# Shaping a minibinder against a DUF2267 protein

A lone phenylalanine stands out among the leucines and glycines of a largely helical site on our target, a DUF2267 domain-containing protein from Brevundimonas. The binder is a 65-residue miniprotein that meets the site with two helices. All structures and outcomes here are computed, and none has been tested in the laboratory.

Target sequence: MIARDSMLQDLTFDDLTVLSAGDSGLSQDQARVALTGALGLLDRHAARETVVALFDAVPGAEAAARSEGAARSKRGLFGGLIAGAGGLSGKAVAEAMGLLDQLEDVGVSKADLKRLLPAARDRVRALTGRDVLGEAVRSVPGVGPLLGDA

Starting binder: SEESEEDEEIEELREEIEAIDRFLRYLERFIKEAGGNEENRRIYLKVYNYLKEMKKKLEEKLASL

The two are predicted to dock like this:
Amino acid sequence: MIARDSMLQDLTFDDLTVLSAGDSGLSQDQARVALTGALGLLDRHAARETVVALFDAVPGAEAAARSEGAARSKRGLFGGLIAGAGGLSGKAVAEAMGLLDQLEDVGVSKADLKRLLPAARDRVRALTGRDVLGEAVRSVPGVGPLLGDA
Amino acid sequence: SEESEEDEEIEELREEIEAIDRFLRYLERFIKEAGGNEENRRIYLKVYNYLKEMKKKLEEKLASL
Repeated sequence: MIARDSMLQDLTFDDLTVLSAGDSGLSQDQARVALTGALGLLDRHAARETVVALFDAVPGAEAAARSEGAARSKRGLFGGLIAGAGGLSGKAVAEAMGLLDQLEDVGVSKADLKRLLPAARDRVRALTGRDVLGEAVRSVPGVGPLLGDA
Repeated sequence: SEESEEDEEIEELREEIEAIDRFLRYLERFIKEAGGNEENRRIYLKVYNYLKEMKKKLEEKLASL
């Protein structure tokens, strides 16, 4: 707390990526892909208050969430799955599974996410005093366990 | 050509079926692990049942090619 206040240190999305990659044993590129995809999913489905708080707390997170890398999968399966899953909760779960599938392509397993997401949450909480990333994840029914957050 | 287009369609169907199988395995695990979290369990079952129906339709289409 004291050191943070005296240094005027912000936790940018780039900082979060680097730190959480180190915490989880992933490369910086892997962590960026995973966190970017997760932010996109949260921007689309999480409770609006939690998303606003998260983007306010982490400079650069909003831009990442709306980048091409954050877009949901456009494979035929996910287009049909989203249309047929029913309800907002089913759509969010379907998109989370699509993200898991995409992350496997870049070498990020579900086990890696179980380390990455808690590490990112800890970093955001430590610097901001509030678990805004965790709040956003928990606001989407069914999504936390798929992203490795308990 | 018609043969080339059919081969591409077959490959796409196989890839979609494989993805569904991965997702079904994930959901089976999460349904078991949901325990007393009734909301999560209900959501996972809805998506699970949808995927089973989708897989069936894709397998029927693949068999017709």

Each trial mutates the current lead, the best binder so far.

## Trial 1: A19V/Y50W

In the prediction, A19V/Y50W seems to bind about as strongly as the starting design, which stays the lead. Binder V19 reaches target L77 and F78, where alanine only grazed L77. W50 still rests on target L81 and G84 but loses tyrosine's hydrogen bond to the G80 backbone. Gains and losses may cancel.

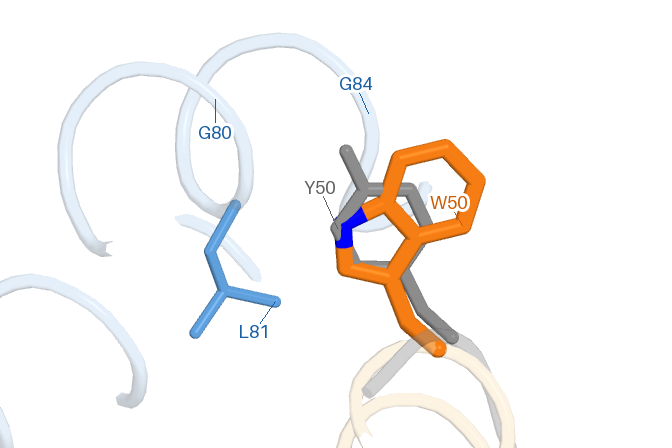
Y50W beside target G80, L81 and G84, with the old side chain gray, the new one orange and target residues blue. Each close-up shows one of several predicted models, with close polar atoms joined by dashes; the text counts only contacts that most of the models share.

## Trial 2: E16D/Y44E/L51K

The predicted binding outlook for E16D/Y44E/L51K is strongly negative. The variant cannot be placed reliably. In the lead, Y44 covers target V93, G142 and L146, and L51 touches target L81, so charges at these positions probably suit their nonpolar surroundings poorly.

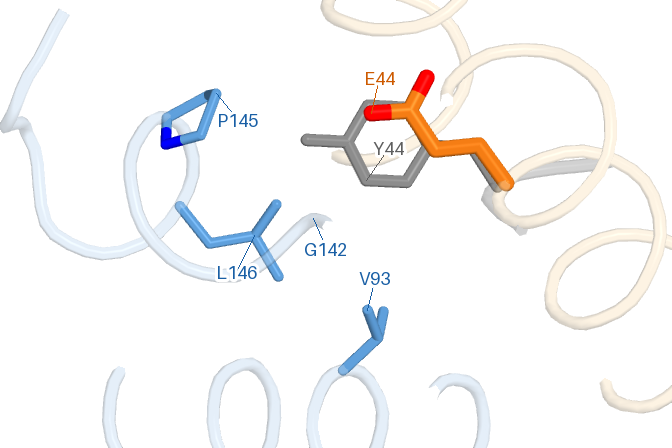
Y44E overlaid on the earlier design's pose, near target V93, G142, P145 and L146.

## Trial 3: F30L/N40F

F30L/N40F is predicted to make the binder more potent, and the variant becomes the current lead. F40 trades asparagine's hydrogen bond to the target backbone for packing against P141, G142 and P145; prolines make good partners for aromatic rings. L30 keeps target P145 and L146 but releases K110, while binder Y26 gains packing and a backbone hydrogen bond at target L146. Either mutation could be responsible.

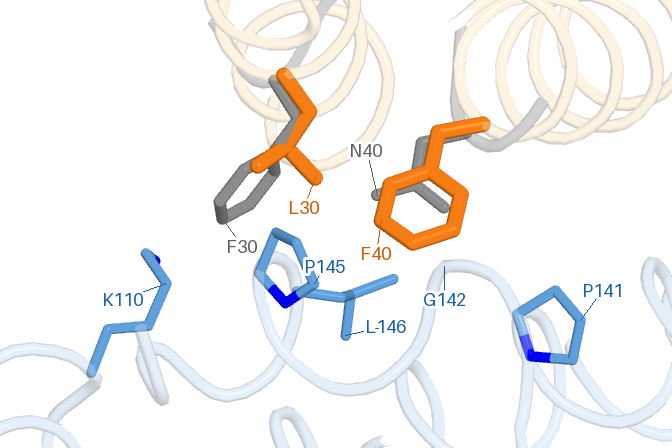
N40F and F30L with target K110, P141, G142, P145 and L146.

## Trial 4: L30W/M54L

Computed affinity after L30W/M54L turns out far lower. W30 reaches target M97, L100 and K110, but binder Y26 loses its hold on target L100 and L146, perhaps crowded out by the indole. L54 only skims target L77, where methionine lay against both L77 and L81.

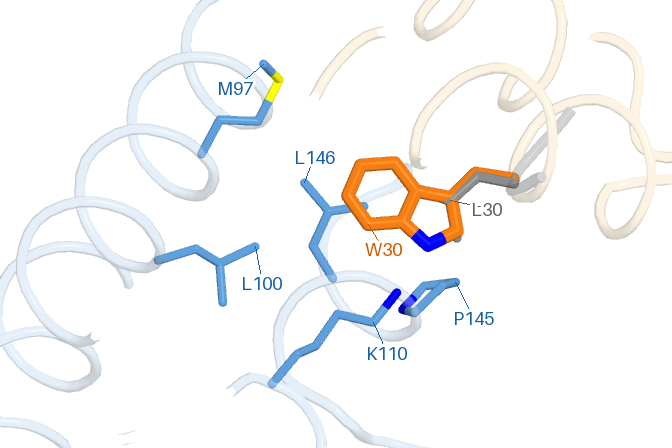
L30W among target M97, L100, K110, P145 and L146.

## Trial 5: V47L/M54L

With V47L/M54L, the complex is expected to be about as stable as before, so the lead stands. L47 keeps target V93 and exchanges L81 and M97 for A94, while L54 retains target L81. M54L is tolerated here, which suggests that tryptophan was the larger problem in trial 4.

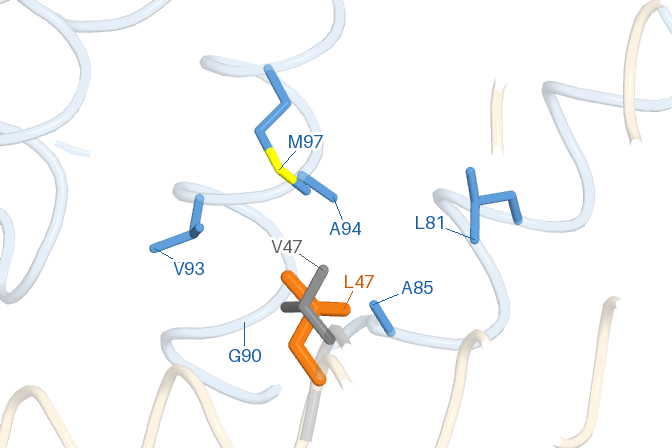
V47L with target L81, V93, A94 and M97.

## Trial 6: F23I/I43L/K46Y

The modelled F23I/I43L/K46Y variant seems to bind far less strongly than the current lead. No trustworthy pose emerges. In the lead, F23 spans target F78, M97, L100 and D101, I43 fits against target S89, V93 and P141, and K46 hardly reaches the target. Reshaping two well-seated side chains is a plausible cause.

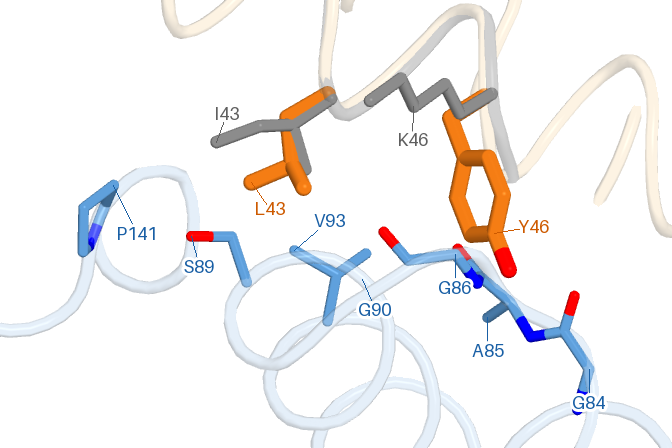
I43L and K46Y overlaid on the earlier design's pose, near target A85, G86, S89, V93 and P141.

## Trial 7: I43Y/K46R/Y50M

For I43Y/K46R/Y50M, the computed outlook is very unfavorable. Again the binder's placement is uncertain. Tyrosine may be too large for the space that I43 fills between target S89, V93 and P141, and M50 lacks the hydroxyl that bonded to target G80, but the effects cannot be separated.

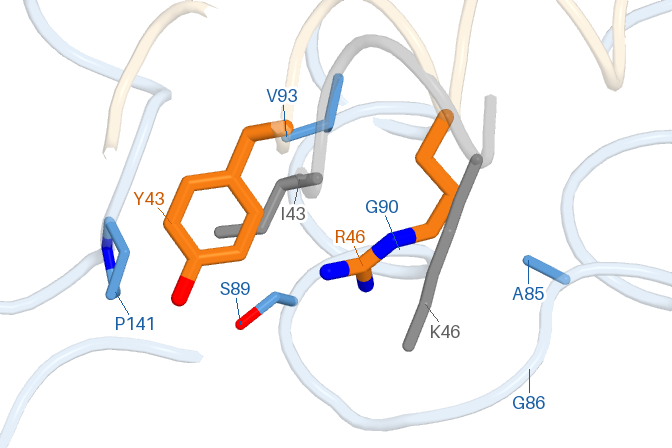
I43Y and K46R with target A85, G86, S89, V93 and P141.

## Trial 8: A19L/L24M/Y50A

A19L/L24M/Y50A may, by prediction, render the binder more potent, and all three mutations join the current lead. L19 lies against target R75, L77 and F78, a patch that alanine scarcely reached. A50 gives up tyrosine's hydrogen bond and most of its packing, and position 24 has no lasting target contact before or after. The longer nonpolar side chain at 19 is a tempting explanation, though it is not tested alone.

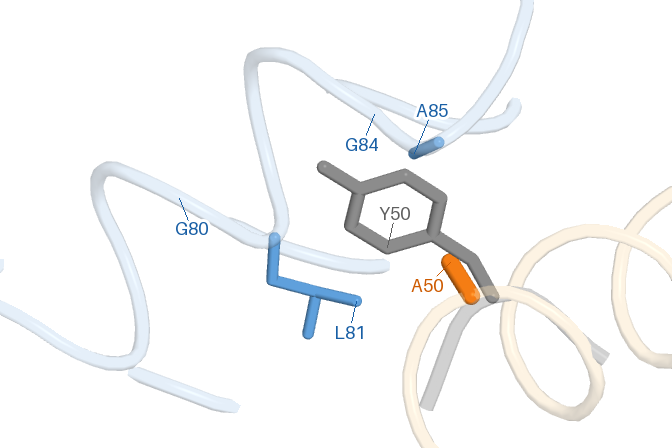
Y50A beside target G80, L81, G84 and A85.

## Trial 9: L19Q/I20E

Predicted affinity following L19Q/I20E comes out lower. Q19 hydrogen-bonds to target D101 but lets go of R75 and F78. Both new side chains still touch target L77, and polar groups are probably poorer company for that leucine than the hydrocarbons they replace.

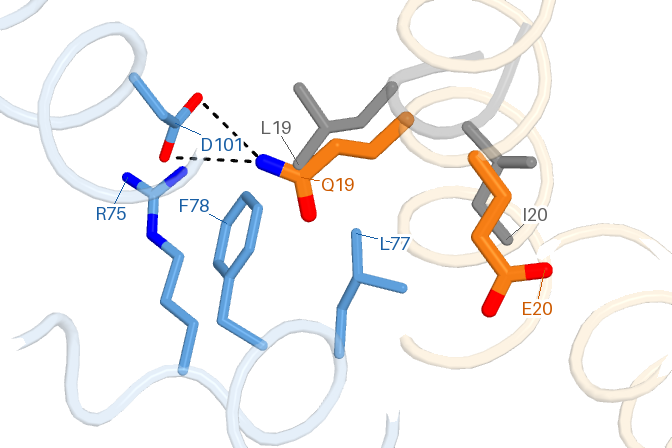
L19Q and I20E with target R75, L77, F78 and D101.

## Trial 10: E16D/I31M

If the binder acquires E16D/I31M, the modelled complex is about as stable as before, and the lead is unchanged. D16 forms a salt bridge with target R75, where glutamate merely brushed L77. Position 31 makes no steady contact either way. The ion pair may earn little because water competes for both charges.

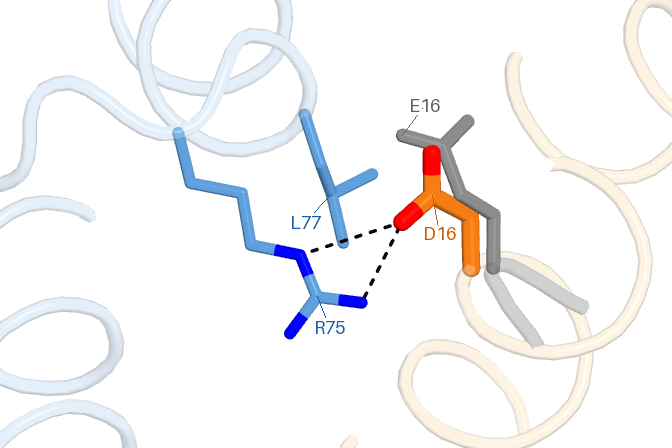
E16D near target R75 and L77.

## Trial 11: E39V/F40Q/Y44E

It seems from the prediction that E39V/F40Q/Y44E binds much less strongly than the current lead. V39 nearly loses target P141, and Q40 keeps only target P145. E44 forfeits tyrosine's packing on target V93 and L146 and its hydrogen bond to the G142 backbone. Removing both rings likely uncovers this nonpolar surface.

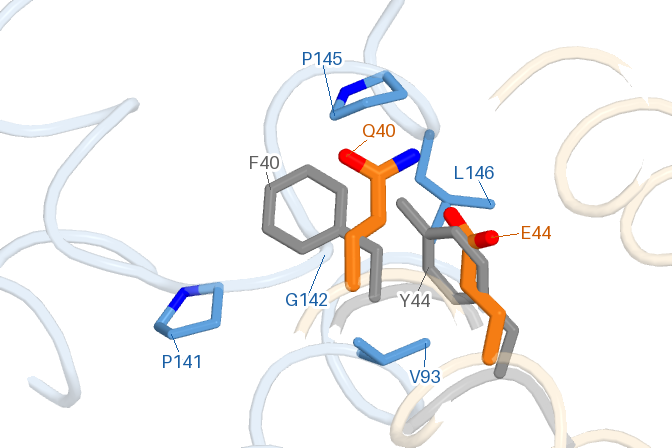
Y44E and F40Q with target V93, P141, G142, P145 and L146.

## Trial 12: F23Q/L30A

The modelled binding outlook for F23Q/L30A is negative. Q23 touches target L77 and M97 and hydrogen-bonds to D101, but loses F78 and L100. A30 hardly reaches target L146. Binder R22 and Y26 also bond to target D101, yet these polar gains apparently cannot replace the lost packing.

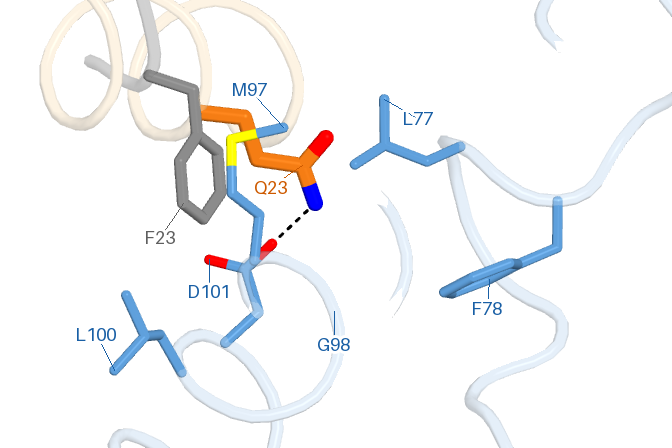
F23Q among target L77, F78, M97, L100 and D101.

## Trial 13: L19E/V47Y

L19E/V47Y is expected to leave the binder far less potent. The pose changes: Y47 sits by target Q9, L11, T12 and D15, whereas valine met L81, G90 and V93, and E19 only grazes target R4. The charge, the bulky ring or both may be incompatible with the original fit.

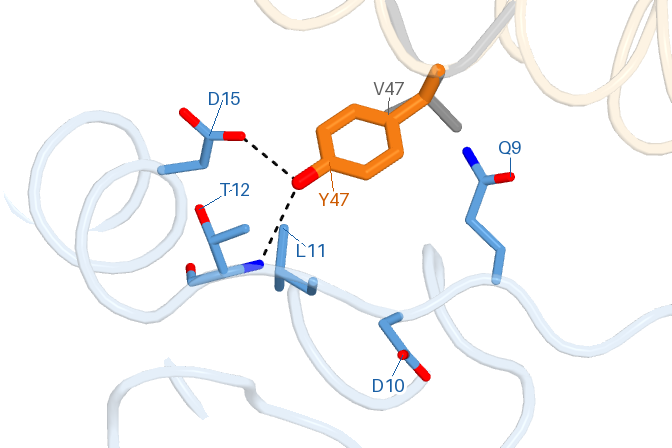
V47Y with the old binder overlaid on the new pose, near target Q9, L11, T12 and D15.

## Trial 14: F23V/A50M

After F23V/A50M, computed affinity is lower. V23 holds target F78 and M97 but falls short of L100 and D101. M50 settles more closely on target L81, G84 and A85, apparently without making up for the missing ring.

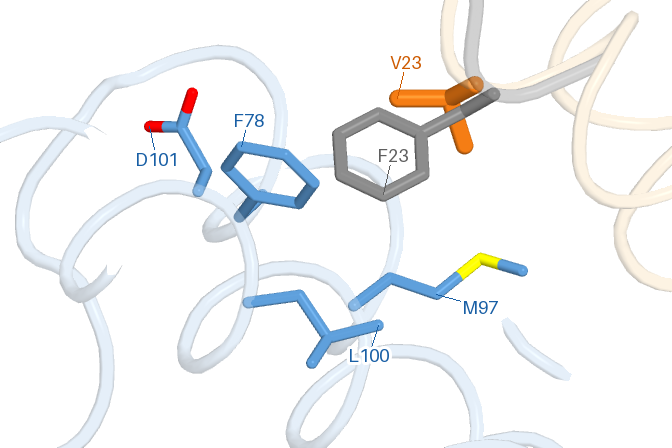
F23V with target F78, M97, L100 and D101.

## Trial 15: L30V/L51V

Given L30V/L51V, the complex is predicted to be less stable. V30 still meets target L146, and V51 target L81, although binder E39 loses target P141. The contacts do not clearly explain the drop.

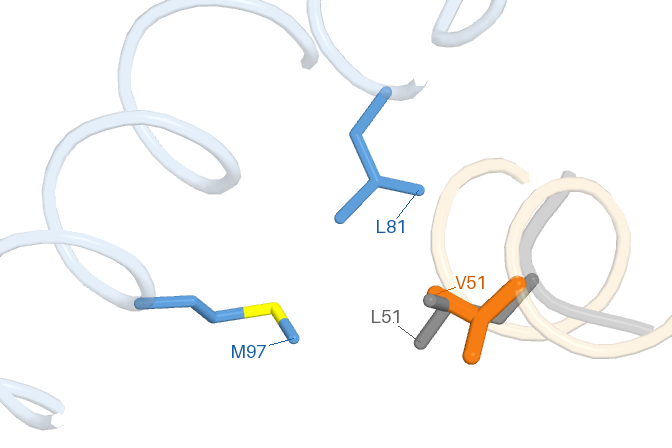
L51V beside target L81 and M97.

## Trial 16: L19V/L51F

As modelled, L19V/L51F appears to bind about as strongly as the current lead, which is kept. V19 retains target L77 but loses R75 and F78, while F51 extends from target L81 to F78 and M97. One helix may be making up for what the other gives away.

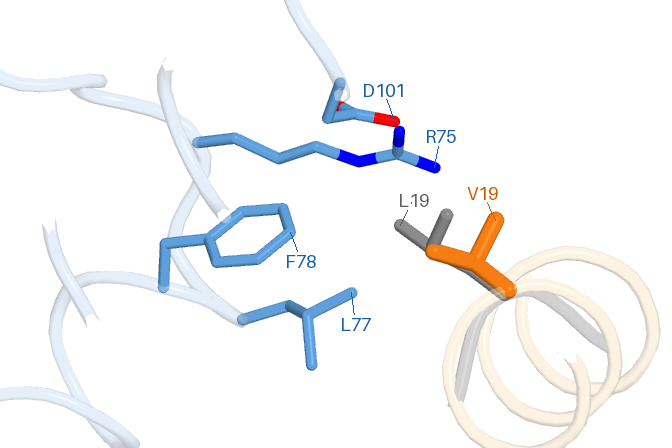
L19V near target R75, L77, F78 and D101.

## Trial 17: L19Y/Y26I

The predicted outlook for L19Y/Y26I is sharply negative. Y19 keeps only target R75, leaving L77 and F78. I26 loses target L100 and just brushes K110 and L146, and binder Y44 also slips off target L146. Loosening two patches at once probably accounts for the large fall.

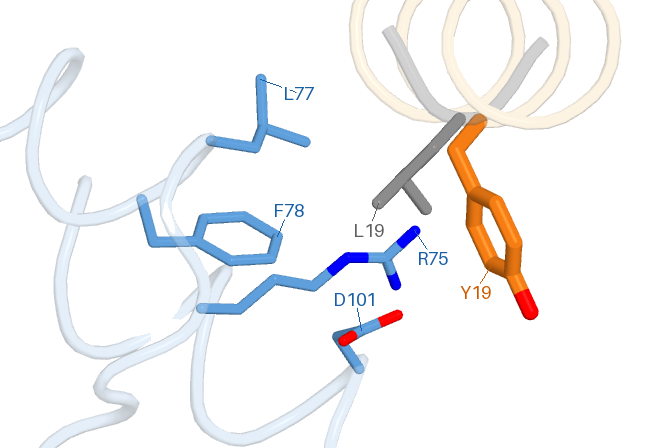
L19Y near target R75, L77, F78 and D101.

## The final design

The best design is the lead from trial 8, carrying A19L/L24M/F30L/N40F/Y50A. It is predicted to bind far better than the start, and its interface is modelled with confidence.

Final binder: SEESEEDEEIEELREEIELIDRFMRYLERLIKEAGGNEEFRRIYLKVYNALKEMKKKLEEKLASL

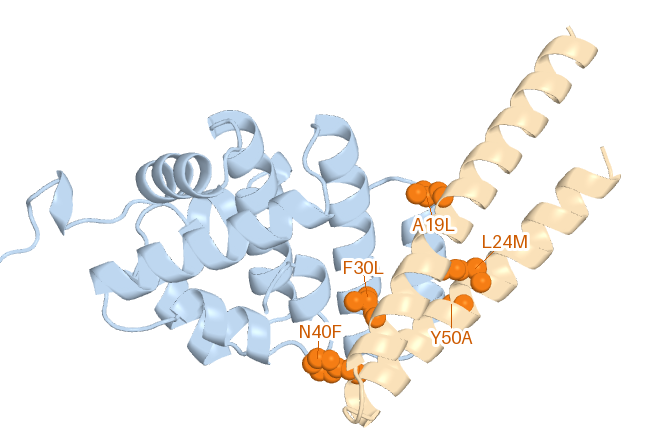
The final complex, with the target pale blue, the binder pale orange and side chains that differ from the start as orange spheres.

## What this target wants

The predictions favor broad nonpolar coverage from both helices, although every trial combines mutations, so single-position preferences are inferences. On helix 1, they favor a medium aliphatic side chain at 19 for target L77 and F78, backed by binder I20, and phenylalanine at 23 to span target F78, M97 and L100. Binder Y26 and L30 cover target L146, and binder L27 meets target M97.

On helix 2, they favor aromatic F40 and Y44 against the target stretch from P141 to L146, with the tyrosine bonded to the G142 backbone. Aliphatic residues at 43 and 47 suit target V93, and sizeable nonpolar ones at 51 and 54 suit target L81. Position 50 can be small.

The predictions disfavor variants that put polar or charged groups on these nonpolar patches, shrink binder F23 or L30, or bring tyrosine to 19, 43 or 47 or tryptophan to 30. New polar bonds to target R75 or D101 bring no evident predicted gain, so packing is the thing to preserve.